Side-chain changes in a minibinder against a zinc-dependent phospholipase C family protein

The starting design was a 64-residue minibinder that laid an N-terminal loop and two helices against a largely helical surface of its target, a zinc-dependent phospholipase C family protein from Oscillospiraceae. All structures and binding effects described here were computed, not measured.

Target sequence: MKRESHRILGNYLMEQMKGLPAYRYQKAFLFGCTQPDSNPFTYLKGSRRAQRLRGHNYRNAERCMSRMARLLEAREQWRMLDYYRLGKLIHYTSDAFTYAHNETFDKSIHEHRLYEMQLQRIFKITLALSRRAENEMNREEESAMEAIRAAHERYMEGMRSLQTDVQYILGMTHQVFSTLIPEAA

Starting design: MSYHIFYFTEELFEDIEKVAKKILSRPNSPKVQRLIRMLLEGQLQPKNEEEVREALKKVEKELQ

Structure prediction before any mutation:
Amino acid sequence: MKRESHRILGNYLMEQMKGLPAYRYQKAFLFGCTQPDSNPFTYLKGSRRAQRLRGHNYRNAERCMSRMARLLEAREQWRMLDYYRLGKLIHYTSDAFTYAHNETFDKSIHEHRLYEMQLQRIFKITLALSRRAENEMNREEESAMEAIRAAHERYMEGMRSLQTDVQYILGMTHQVFSTLIPEAA
Amino acid sequence: MSYHIFYFTEELFEDIEKVAKKILSRPNSPKVQRLIRMLLEGQLQPKNEEEVREALKKVEKELQ
């Protein structure tokens, strides 16, 4: 997803909490949600590396995501670093369910950008509607990463569309967020 | 070959946004909740522009 989409998603997830954490923790979380796209080394590592970084998809990120999830699951008292890690995990989760960030995306750089722009527009509309919708998603998974792995297998077998991406992004990021941030329940 | 991506035209986006704004301007009600779900489902499962436009027409009919 585009950096603005990651920011909008992060704010949407925080709106779902009964009580917001201190402002410094909110900022750490939002920084984690957007920082990976703001890293100039991600974009400056050349065109061949940019292709590998666009293919820097779920398969390449899974190990880092697993480590972040385990660290967060072990935490009883969250610090700024923990909120930052959750933000990064949300970022990588949403990119895992973005077709343009998966290994099967066989389109040009220009089509990648077009996909991301249209995804953001659909995402904004969907979030506006979802704020008003009654919550339907209740997933009881013991591990955030087991839920992500299972969902990603289904996602990779399914139809490629902007709407499928939005569905998986919202469902999976909400589940990961709710599972790992205990006060959000 | 991967699946073809269905990109929406600017006109289709504007029509979706217009209908969404009409729904969101109304007080919350069981009807509004049903219309929100109809529009979300139309966006989540489109095979082509015509299916999205059919979903929009159904929602607009209910808004009258």

In the binder's loop, I5 and Y7 lay around target Y115, while the backbone of F8 hydrogen-bonded to target Q118. Helix 1 followed the target from Q118 to R132, with binder E10 and E17 forming salt bridges to target R121. Helix 2 ran back past target E134, L129 and T126 to reach Q167. Each mutation was made in, and compared with, the best design so far, called the working design.

The first design carried L24W in helix 1, where the leucine had rested against target A128, L129 and R132. Predicted affinity was about the same, and leucine was kept. The tryptophan hydrogen-bonded to the backbone of A128 and reached R131 but left L129, an exchange that apparently came out even.

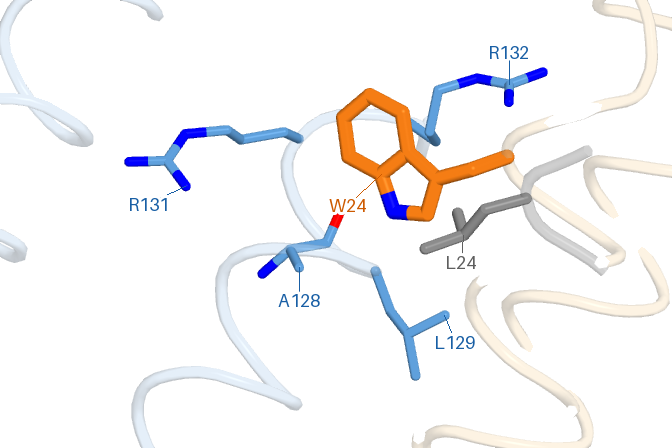
L24W beside target A128, L129, R131 and R132, with the old side chain in gray, the new one in orange and target residues in blue. Dashes in these pictures mark polar contacts in a single prediction; the discussion ignores those that don't recur across predictions.

Y3D replaced a loop tyrosine that lay against target R160. The mutation was predicted to strengthen binding and entered the working design. The aspartate also touched R160, while binder Y7 gained contact with target E111 and binder A20 lost contact with target L129. A negative charge may suit the neighborhood of an arginine, although no salt bridge appeared.

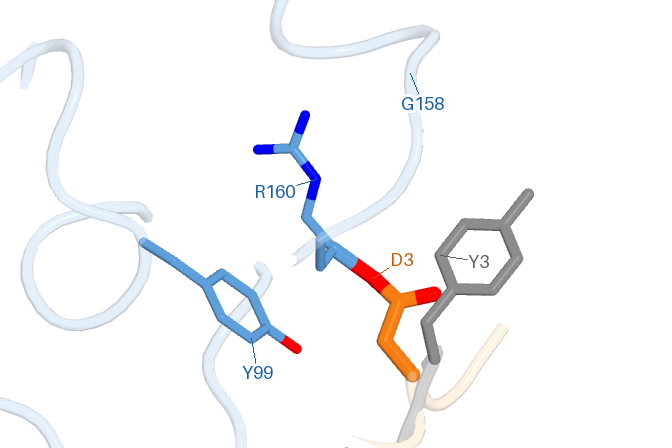
Y3D with target Y99, G158 and R160.

In helix 1, F13I altered a residue nestled among target Q118, R121 and I122. Predicted affinity was far lower, so phenylalanine stayed. Isoleucine reached the same residues, though the binder's loop lost its contact with target R160 and a hydrogen bond to target E111. The smaller, branched side chain probably could not fill the site as a broad ring did.

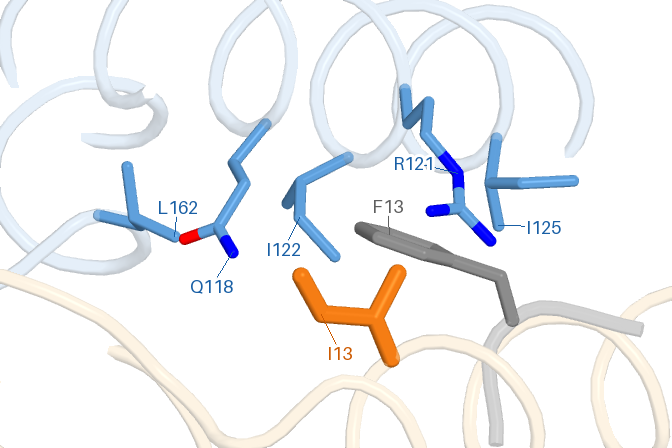
F13I among target Q118, R121 and I122.

I5M changed the loop isoleucine that touched target Y99, K107 and Y115. This was expected to reduce affinity and was not retained. Methionine left that cluster and only grazed target R160 and S161, and binder Y7 parted from target E111. The stiffer isoleucine may have helped hold the loop in place.

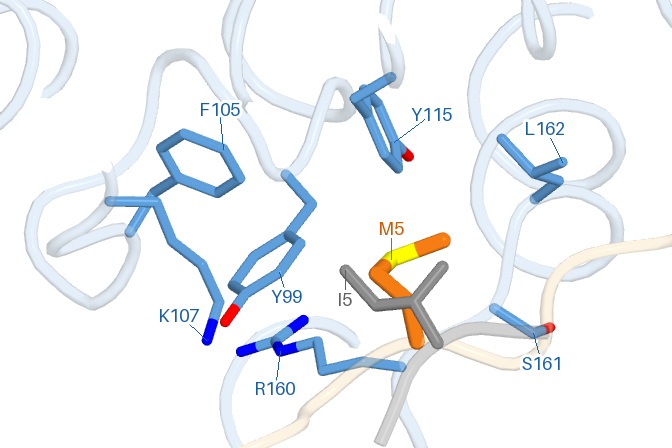
I5M with target Y99, K107, Y115, R160 and S161.

Q33N shortened a helix 2 glutamine that hydrogen-bonded to the target backbone at R132 and E134 and lay against A133. Predicted binding hardly changed, and the working design kept glutamine. Asparagine lost those bonds and merely brushed R132. Hydrogen bonds at the edge of an interface compete with water, which may explain why these counted for little.

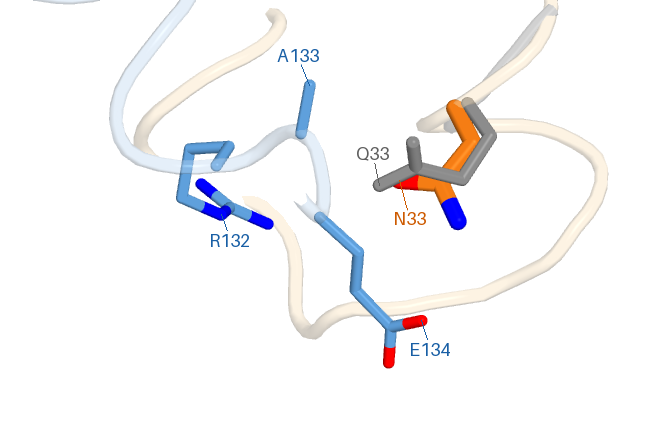
Q33N near target R132, A133 and E134.

Further along helix 2, Q45L replaced a glutamine in marginal contact with target Q163. The result was a predicted gain, and Q45L joined Y3D in the working design. The leucine itself only skimmed target Q167, but binder Q43 gained a hydrogen bond to target T126, binder L44 reached target Q163, and binder Y7 traded target E111 for L162. The benefit may have been indirect, since leucine favors helices and could have helped seat its neighbors.

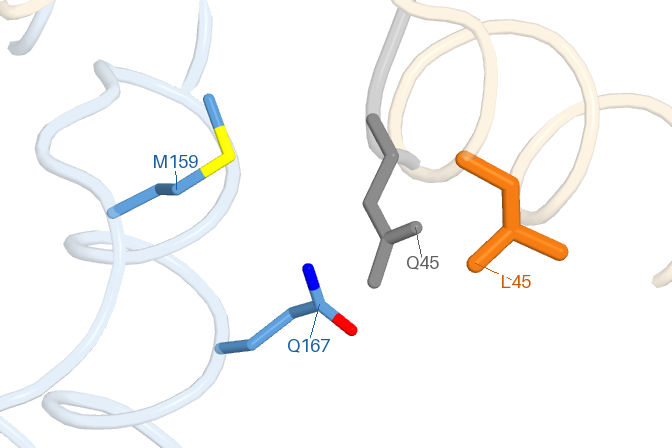
Q45L with target M159 and Q167.

D3Y restored the original tyrosine in place of the aspartate, which by now hydrogen-bonded to target Y99. It was predicted to diminish binding greatly, and aspartate remained. The tyrosine scarcely met target R160 and the whole binder shifted, separating binder Y7, F8 and Q43 from target L162, I122 and T126, respectively. Both directions of this exchange suggested that the small, acidic residue suited the loop better.

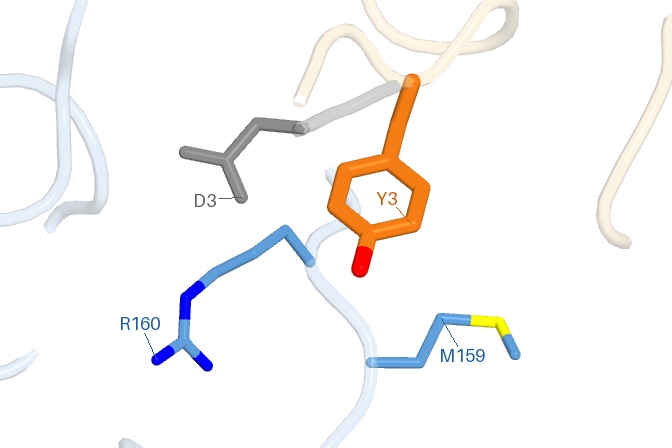
D3Y near target M159 and R160, with the old binder laid onto the new pose.

I16R put arginine where a helix 1 isoleucine had met target I125. A large predicted loss followed, and the mutation was dropped. The binder could no longer be placed reliably, so no new contacts could be assigned. A long, charged side chain was probably a poor partner for the nonpolar I125.

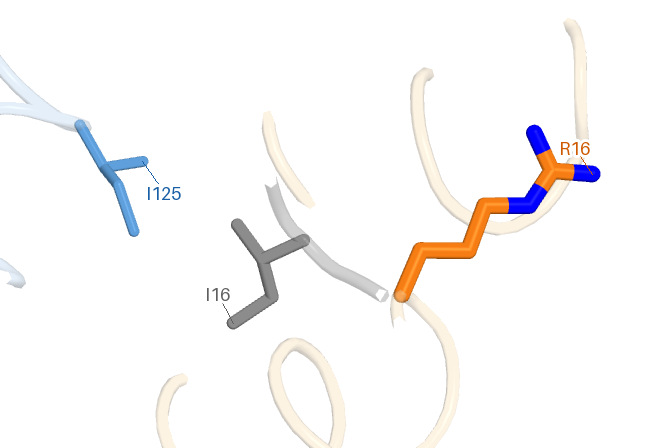
I16R beside target I125.

L40A trimmed a helix 2 leucine that covered target T126 and L129. Predicted affinity was lower, and the working design was unchanged. Alanine made no consistent contact with the target, presumably because a methyl group was too short to span the gap.

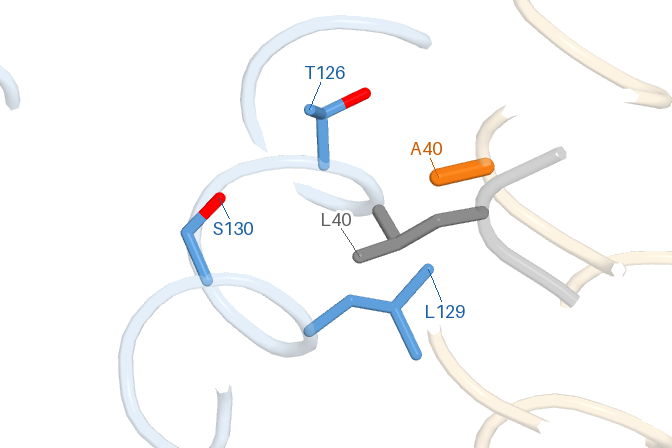
L40A with target T126, L129 and S130.

A helical turn away, L44F replaced a leucine lying on target Q163, V166 and Q167. It was expected to leave affinity much as it was and was not adopted. Phenylalanine kept Q163 and Q167 but lost V166, which suggested that the site had room for a ring without rewarding it.

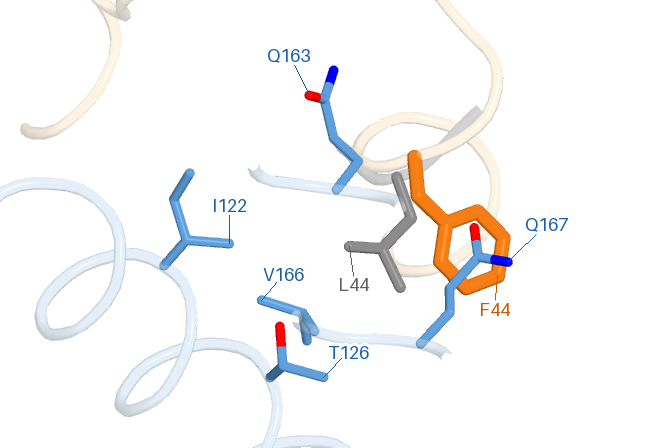
L44F near target Q163, V166 and Q167.

F13N exchanged the ring among target Q118, R121 and I122 for a small amide. The mutation was predicted to weaken binding sharply and was discarded. No dependable binding arrangement emerged. Since neither nonpolar isoleucine nor polar asparagine could substitute, the site seemed to need the size and shape of phenylalanine.

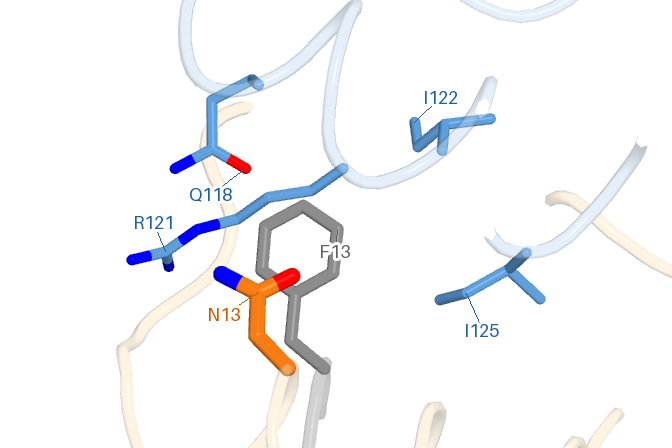
F13N among target Q118, R121, I122 and I125.

L44W introduced tryptophan in place of the leucine against target Q163, V166 and Q167. There was no clear predicted gain or loss, so leucine again stayed. Tryptophan retained only Q163. Binder Q43 lost its hydrogen bond to target T126, while the binder's loop gained bonds to target K107 and E111, changes that may have offset one another.

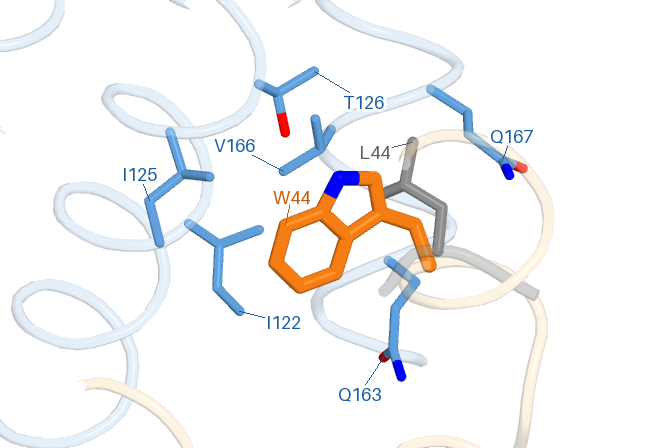
L44W with target T126, Q163, V166 and Q167.

Y7I replaced the loop tyrosine spread across target L114, Y115, Q118 and L162. Predicted affinity fell steeply, and tyrosine was retained. Isoleucine reached only L114 and Q118, and binder D3 and F8 lost their contacts with target Y99 and I122, respectively. The ring's reach probably both covered this patch and steadied the surrounding loop.

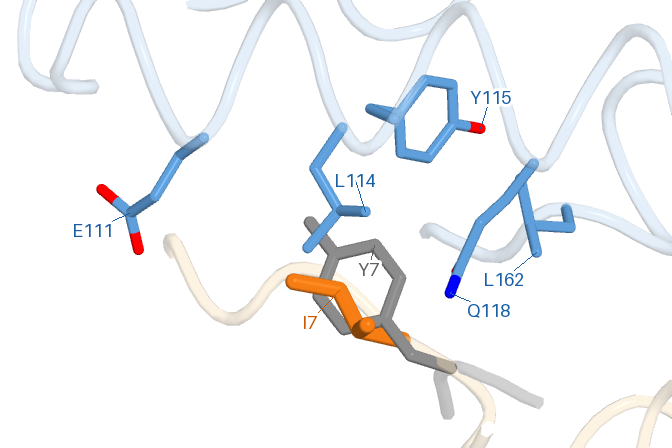
Y7I with target E111, L114, Y115, Q118 and L162.

In helix 2, Q43F changed a glutamine that hydrogen-bonded to target T126 and, through its backbone, to Q163. It was predicted to boost binding and was carried into the working design. Phenylalanine gave up the T126 bond, kept the backbone bond and settled against target I122, I125 and L129. Elsewhere, binder Y7 regained target E111, binder A20 regained target L129, and binder D3 lost its bond to target Y99. Burying nonpolar surface likely outweighed the lost polar contacts.

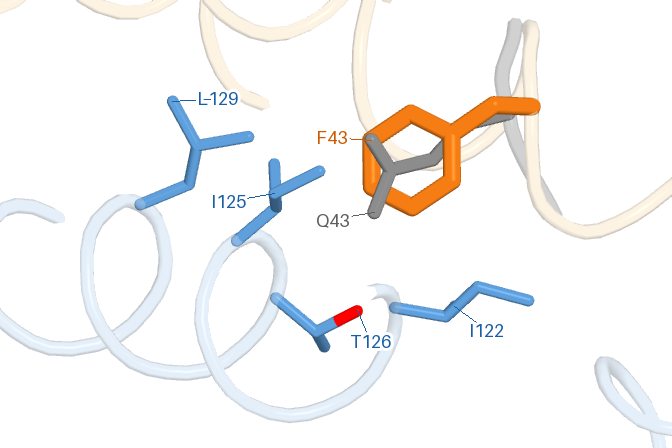
Q43F beside target I122, I125, T126 and L129.

L40K substituted lysine for the leucine on target T126 and L129. Predicted affinity held about level, and leucine was kept. Lysine still lay against L129 and hydrogen-bonded to target S130, while binder F43 picked up T126. Unlike alanine, lysine has a long hydrocarbon stem that could stand in for leucine, although F43, absent from the alanine design, may also have helped.

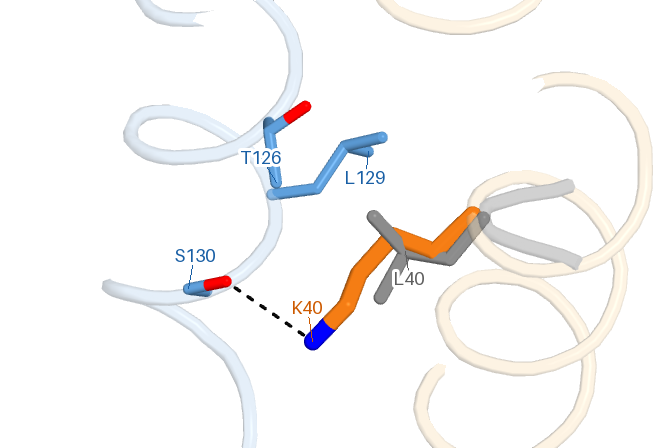
L40K with target T126, L129 and S130.

F6T replaced a loop phenylalanine that leaned on target Q163. Little change in binding was predicted, and the working design stood. Threonine made only glancing contact with target L162. Binder I5 and Y7 left L162, but I5 reached target F105 and binder D3 bonded to target Y99, so the loop may have adjusted to compensate.

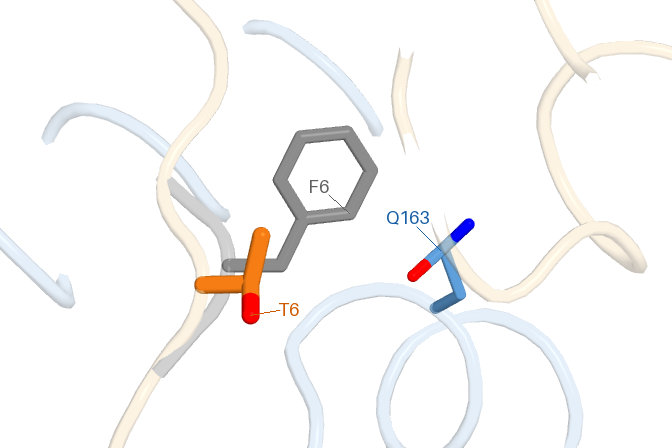
F6T beside target Q163.

The best design overall carried Y3D/Q43F/Q45L. Its predicted affinity was far higher than that of the starting design, and its interface was modelled with confidence.

Final design: MSDHIFYFTEELFEDIEKVAKKILSRPNSPKVQRLIRMLLEGFLLPKNEEEVREALKKVEKELQ

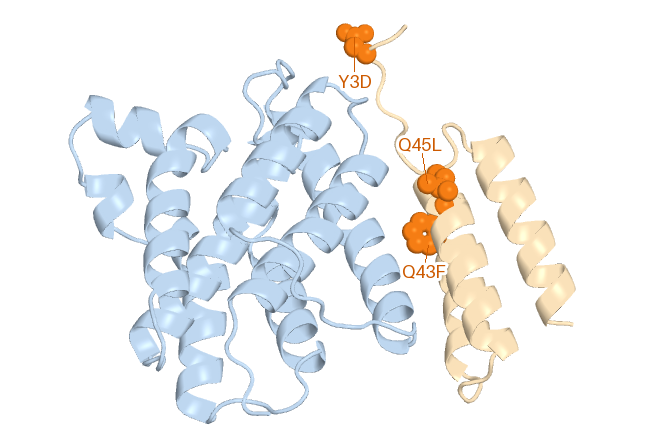
The final complex, with the target in pale blue, the binder in pale orange and the Y3D/Q43F/Q45L side chains as orange spheres.

Taken together, the predictions favored a binder that covered the target's nonpolar strip of I122, I125 and L129. That meant phenylalanine at binder positions 13 and 43, nonpolar isoleucine at 16, and a side chain at 40 long enough to reach target L129. Salt bridges from binder E10 and E17 to target R121 bordered the strip, though their contribution was not tested. In the binder's loop, the predictions favored isoleucine at 5 and tyrosine at 7, both against target Y115. They also preferred aspartate at 3 and leucine at 45, neither of which made a steady contact in the final complex. Binder positions 6, 24, 33 and 44 tolerated the mutations tried without benefiting. The changes to avoid were loss of the ring at 7 or 13, arginine at 16 and tyrosine at 3, followed by methionine at 5 and a side chain as short as alanine at 40.